# A minibinder against a GK1464-like domain from Paraliobacillus ryukyuensis

The binder covered a surface of strands and loops on the GK1464-like domain-containing protein of Paraliobacillus ryukyuensis. This surface took in the target's N-terminus and a largely nonpolar stretch bordered by charged residues. All structures were predicted, and every effect came from a model's assessment of the interface, not from measurement.

Target sequence: MELIKKQAVIDELRSKLELWKNACEVAHIDVYQHYQNGDLCYLGFQLSKQTRNFQIYLPYLIYDEEQLMPLTPIWTIEQSDNPIKKGFENVEQVISSILIAS

Starting binder, 67 residues in three helices: NLGLSDEEAEKMLLFIEKYLDGPSDINTYPKMVKKVAKLYDSQENPVFKEYLKGVLERFKKRMAAAQ

Modelled complex:
Amino acid sequence: MELIKKQAVIDELRSKLELWKNACEVAHIDVYQHYQNGDLCYLGFQLSKQTRNFQIYLPYLIYDEEQLMPLTPIWTIEQSDNPIKKGFENVEQVISSILIAS
Amino acid sequence: NLGLSDEEAEKMLLFIEKYLDGPSDINTYPKMVKKVAKLYDSQENPVFKEYLKGVLERFKKRMAAAQ
Repeated sequence: MELIKKQAVIDELRSKLELWKNACEVAHIDVYQHYQNGDLCYLGFQLSKQTRNFQIYLPYLIYDEEQLMPLTPIWTIEQSDNPIKKGFENVEQVISSILIAS
Repeated sequence: NLGLSDEEAEKMLLFIEKYLDGPSDINTYPKMVKKVAKLYDSQENPVFKEYLKGVLERFKKRMAAAQ
């Protein structure tokens, strides 16, 4: 696996917004980006379901302004005010977790 | 700080080994080591810091083997 373009990751996430919106049965979904001083970033989705806010993301090491190294294929689901859930190796497991938690 | 269990950190190190065994560009490794070391110095979670140390060791091992 090689260094990846950050914009390519973001563009792929944007291309999947409608798919995730329909699969998670939510009215609103957007791309989630969180950056830590040029060292680390989290990329994925942010959505709200029944007043609960979820961030679903993968962590990346920032190589430079354009390129990232993925750190794990395992998705993190963060819900406001709740412990972080991890161990989701594929999209279907992440979607199921969101549907059950809501 | 990324919250990790020891089991999760071990899985993440296996992922890093797969990255290094794949078609990665070894010319990027010196800068990658610097970036990981900087991240290590800024992190407080001991499990995540141990993971980053493991990443450094693996990158450095591959660089040494290529000389």

The binder's first helix lay along the target's N-terminus and M69 to I74, and its second crossed the strands bearing target D39, L40, L61 and Y63. Each design was compared with its parent, the best design up to that point.

## The first helix and the loop after it

E8L, in the first helix, was predicted to be severely damaging. The glutamate had rested against target K86, and with leucine the model could not place the binder reliably. Losing a negative charge near that lysine may have been the cause.

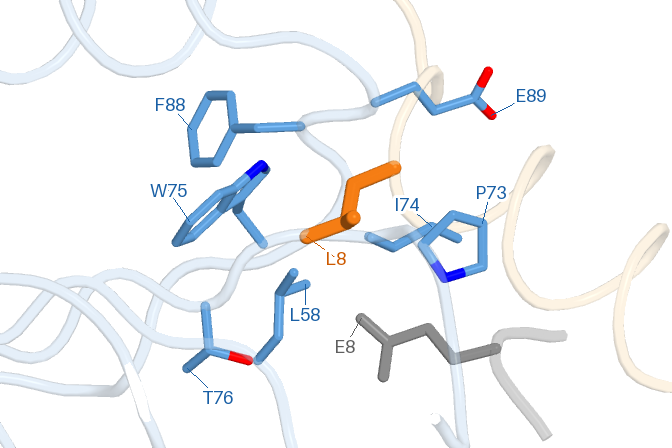
E8L overlaid on the parent's pose near target I74, T76 and E89, with the old side chain gray, the new one orange and target residues blue. Dashes in these pictures mark polar contacts in a single prediction; the text goes by what most predictions agree on, which may be fewer bonds.

With E8Q, the binder was far less likely to bind, by the model. Its placement was again uncertain. Glutamine keeps the size and polarity of glutamate, which suggested that the charge mattered in the starting design.

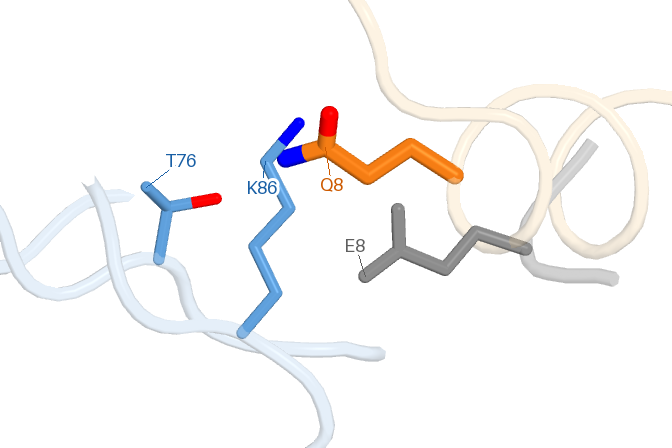
E8Q overlaid on the parent's pose, with target T76 and K86.

P23L, in the loop after the first helix, came out ahead in the prediction. Proline had only grazed target M1 and E2, whereas leucine settled against E2. Binder M12 and I16 also gained contact with target L71, and I16 with M69, though binder V36 left target L61. A longer side chain on a freer backbone may have let the helix seat more closely. This design became the parent.

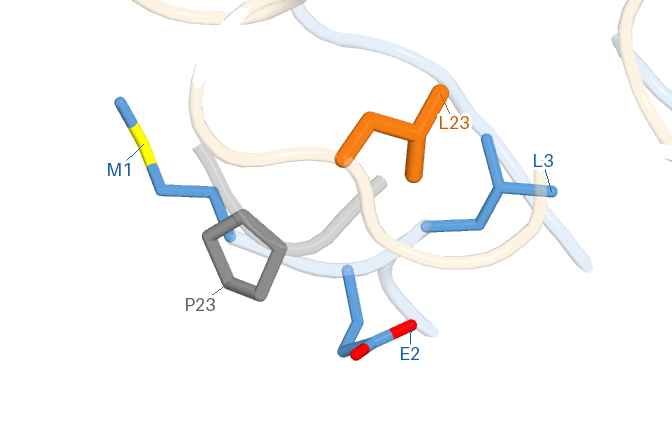
P23L beside target M1, E2 and L3, with the old binder overlaid on the new pose.

## The patch around the target's N-terminus

Predicted affinity fell sharply with Y19L and L20Q together. Binder Y19, late in the first helix, had covered target M1, E2, M69 and P70 and hydrogen-bonded to the backbone of E2 and L3. Leucine only brushed E2 and P70, Q20 lost the faint contact with M69, and the binder moved on the surface. Both mutations removed nonpolar area, so neither could be blamed alone.

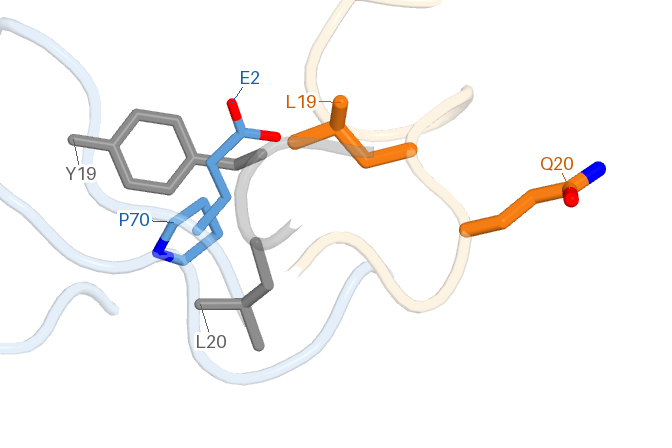
Y19L and L20Q near target E2 and P70, with the old binder overlaid on the new pose.

L2M with Y19M was predicted to weaken binding greatly. Binder L2, in the opening loop, had lain against target Y42 and P59, but methionine merely skimmed T72. M19 kept target M1, M69 and P70 while losing E2 and the hydrogen bonds. Flexible methionine may have fitted either site less well.

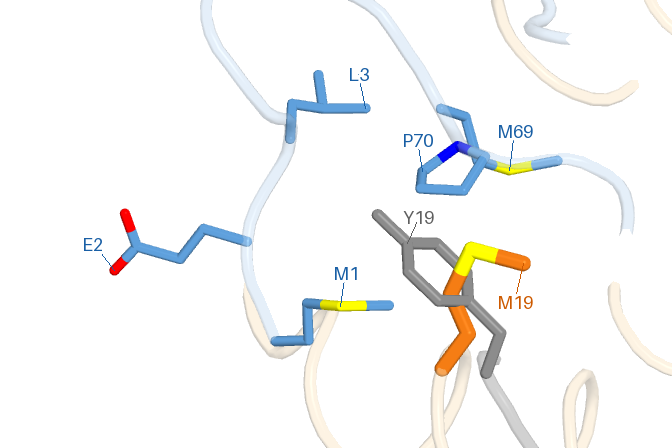
Y19M with target M1, E2, L3, M69 and P70.

Y19F and S24K together were predicted to be advantageous. Phenylalanine gave up the tyrosine's hydrogen bonds but kept its other contacts and lay against target L3, plausibly a good match for this mostly nonpolar patch. In the loop, K24 lost the serine's hydrogen bond to target E2 and only grazed M1, while binder L23 left E2. The comparison did not separate the two mutations. Both were carried forward with P23L as the new parent.

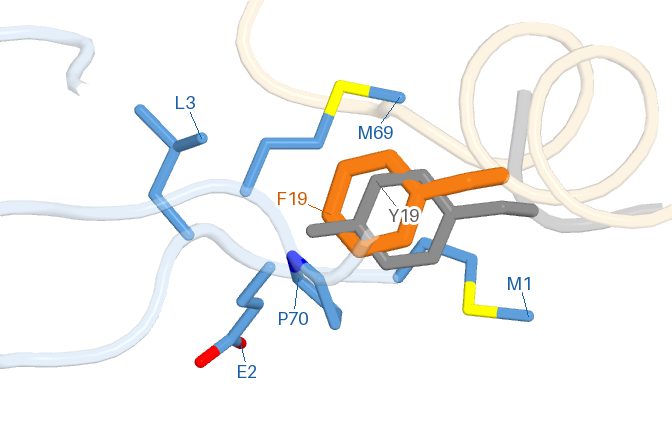
Y19F with target M1, E2, L3, M69 and P70.

F19Y with D21E was predicted to be tolerated, with no clear change. Tyrosine regained a hydrogen bond to the backbone of target E2 but lost L3. Binder position 21 made no lasting target contact as either acid. The parent was kept.

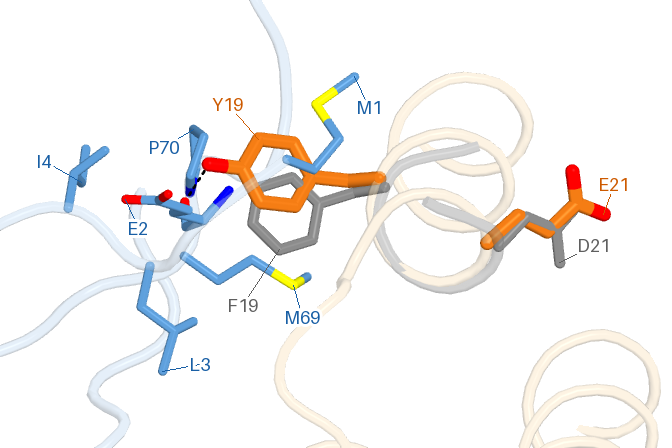
F19Y and D21E, with target M1, E2, L3, M69 and P70.

## The first helix along the target's loops

F15Y with T28I came out far behind in the prediction. Binder F15, midway along the first helix, had lain over target P70, L71, T72 and P73, and tyrosine did the same. In the second helix, I28 added target L3 to the threonine's contact with Y63. Elsewhere, binder M12 lost target L71, and binder L2 traded L40 and Y42 for P59.

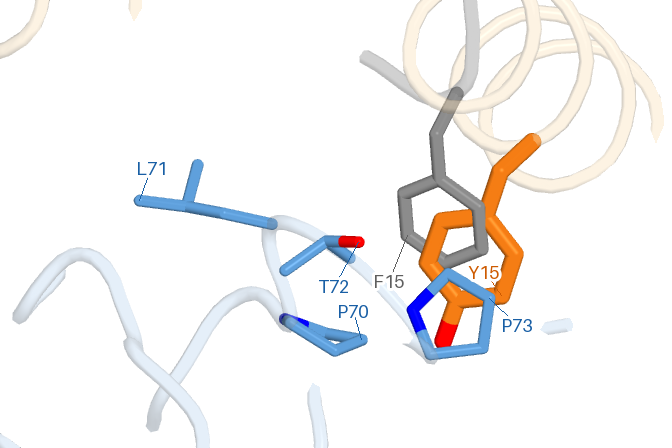
F15Y with target P70, L71, T72 and P73.

The pair F15Y and F19Y lowered predicted affinity. Y15 kept the same neighbors, while Y19 hydrogen-bonded to the backbone of target E2 but lost its close fit against E2 and L3. Binder M12 and L20 lost target L71 and M69, respectively. The added hydroxyls may have been awkward to bury there.

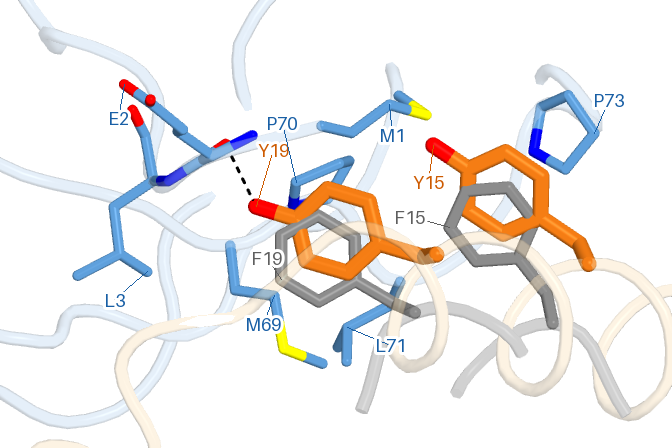
F19Y and F15Y with target M1, E2, L3, M69, P70, L71 and P73.

F15H made the binder much less likely to bind, by the model. The phenylalanine's seat on target P70 to P73 gave way to an uncertain placement of the binder. Prolines stack well with aromatic rings, but histidine's smaller, polar ring was probably a poor substitute.

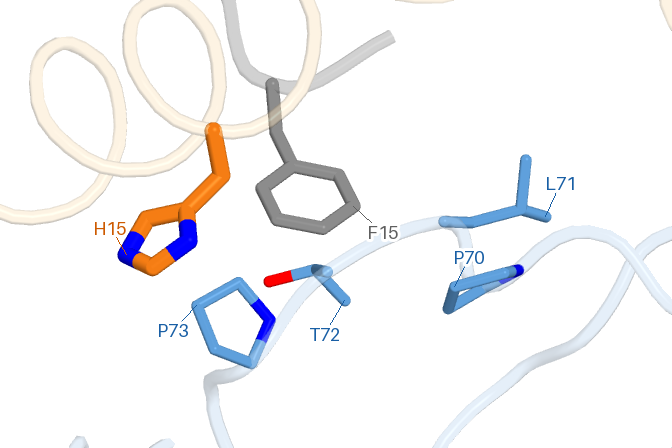
F15H with target P70, L71, T72 and P73.

K11N and G54I together were predicted to be very damaging. Binder K11, in the first helix, had touched target I74 and formed a salt bridge with E89, whereas asparagine kept only a hydrogen bond to E89. Position 54, in the third helix, stayed clear of the target, yet the binder shifted and its Y51 reached target L71 and T72. The bulk of isoleucine might have disturbed the helical bundle, but its effect was not isolated.

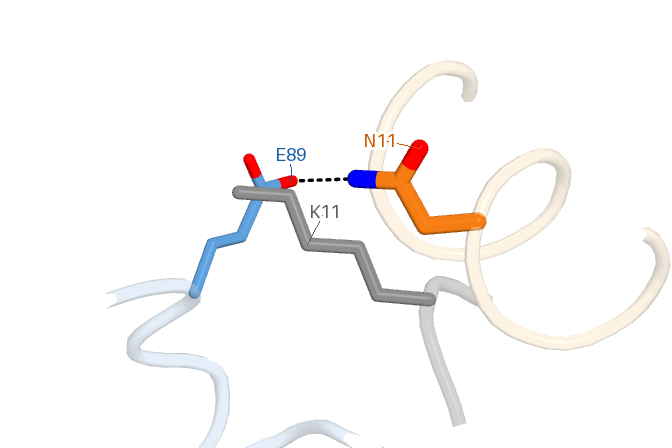
K11N and target E89, with the old binder overlaid on the new pose.

On its own, F15Y caused a large fall in predicted affinity. The ring still met target P70 to P73, so the contacts did not explain the loss. Taken with F15H, it suggested that this site disfavored polar groups on the ring.

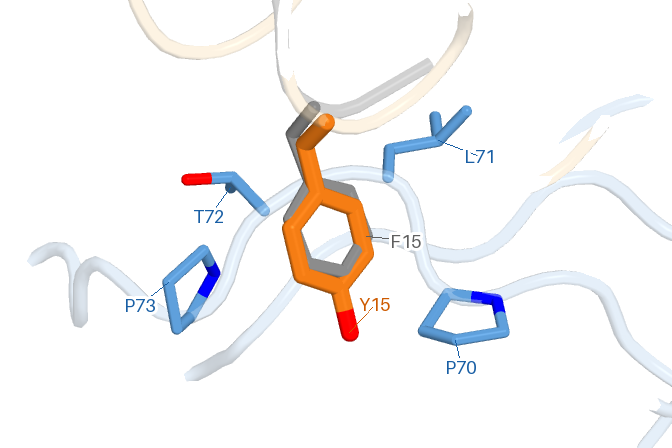
F15Y with target P70, L71, T72 and P73.

F19Y alone was predicted to weaken binding markedly. Tyrosine again made a hydrogen bond to the backbone of target E2 at the expense of lying against E2 and L3. This supported a role for phenylalanine in the earlier gain, with some doubt: the same mutation had been tolerated alongside D21E, and the double tyrosine design had lost less than either single one. The contacts did not account for those differences.

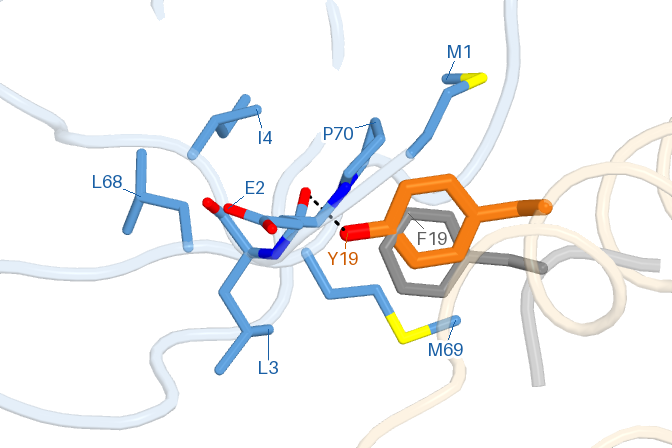
F19Y with target M1, E2, L3, M69 and P70.

## The second helix and the binder's N-terminal end

T28I by itself came out well behind in the prediction. Isoleucine kept target Y63 and reached L3, but binder L20 lost target M69 and binder L2 lost L40. The larger branched side chain may have nudged the binder out of its seat despite the added local contact.

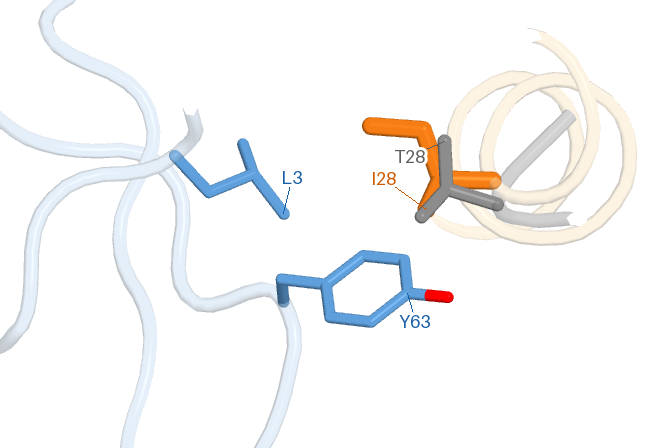
T28I with target L3 and Y63.

L4P, in the binder's opening loop, was predicted to be damaging. Leucine had made no lasting target contact, and proline only brushed K86. Binder L2 left target L40 and Y42 and formed a backbone hydrogen bond to K86, while binder M12 lost L71. Proline's restricted backbone probably redirected the loop.

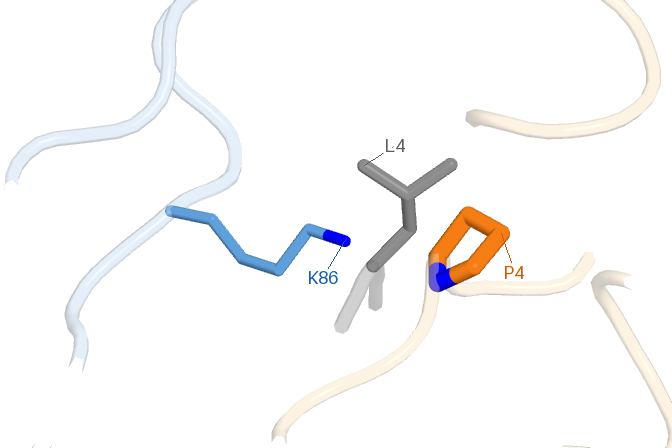
L4P and target K86, with the old binder overlaid on the new pose.

K11P left predicted affinity about the same. Proline gave up both target I74 and the salt bridge with E89, while binder L2 gained L71. The lysine therefore seemed dispensable, and its loss alone was unlikely to explain the K11N and G54I result. Proline usually strains a helix, and the parent was retained.

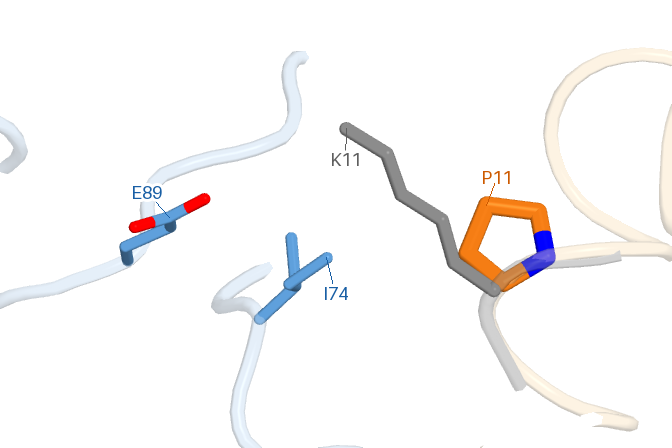
K11P with target I74 and E89.

Combining L4P and T28I was predicted to weaken binding substantially. P4 stayed off the target, and I28 again met target L3 and Y63. Binder L2, M12 and L20 lost target L40, L71 and M69, respectively, echoing losses seen with the separate mutations.

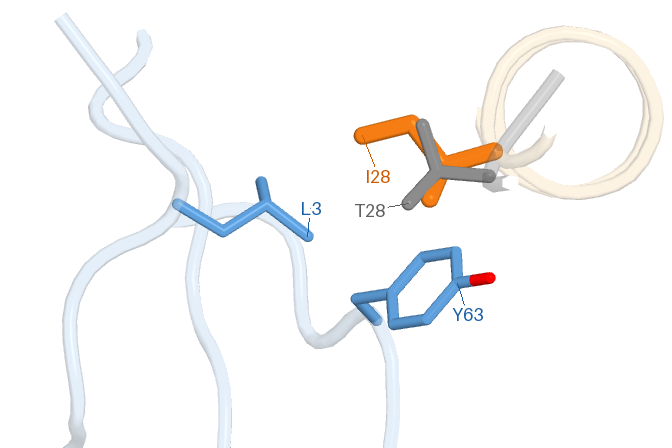
T28I with target L3 and Y63.

T28K was predicted to be tolerated, with no evident gain. Lysine only skimmed target Y63. Binder K31 lost its hydrogen bond to that residue's backbone and binder K35 its salt bridge with target D39, while binder Y29 reached target L3. A flexible side chain could perhaps turn aside where isoleucine could not. The parent stayed in place.

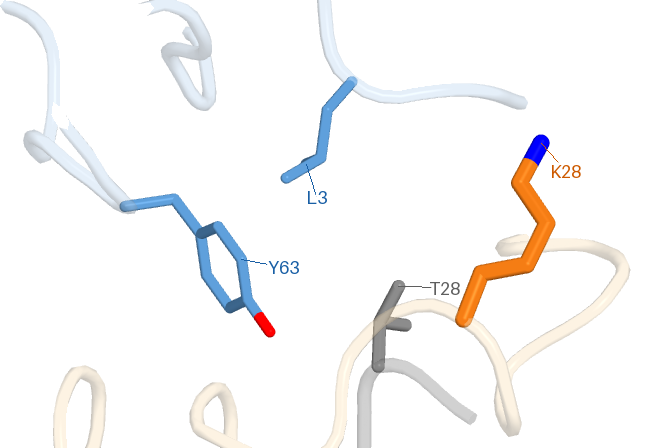
T28K with target L3 and Y63.

## The complex as a whole

The best design carried Y19F, P23L and S24K. It came out far ahead of the starting binder in the prediction, with a confidently modelled interface.

Final sequence: NLGLSDEEAEKMLLFIEKFLDGLKDINTYPKMVKKVAKLYDSQENPVFKEYLKGVLERFKKRMAAAQ

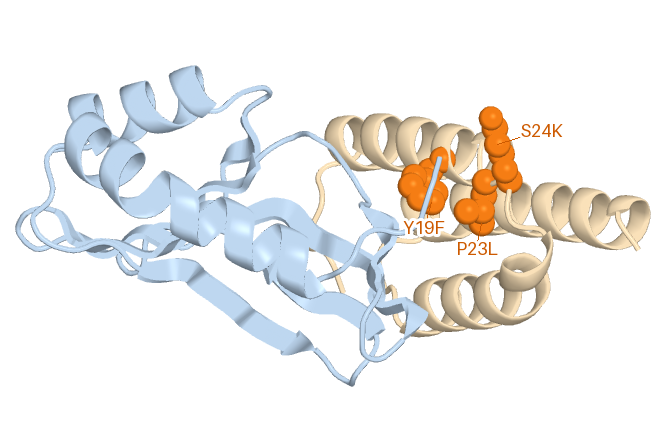
The final complex, with the target pale blue, the binder pale orange and the side chains that differ from the start as orange spheres.

The predictions favored a nonpolar face on the first helix, with F15 over target P70 to P73 and F19 among target M1, E2, L3, M69 and P70. Binder M12, I16 and L20 extended that face over target M69, L71 and T72. Leucine was preferred to proline at binder position 23, and the final binder L2 lay against target L40 and Y42.

In the second helix, binder M32 and L39 supplied nonpolar contacts, K31 and K35 hydrogen-bonded to the target's backbone, and K35 and K38 paired with target D39. None of these was mutated, so their importance was inferred from the structures alone.

The predictions favored keeping binder E8, although it was tested only in the starting design and made no steady contact in the final one. Position 11 accepted the loss of its salt bridge, and position 28 accepted threonine or lysine. The model disfavored polar rings at 15, isoleucine at 28, proline at 4 and, less consistently, tyrosine at 19. Designs with leucine or methionine at 19 also fell behind, though each carried a second mutation.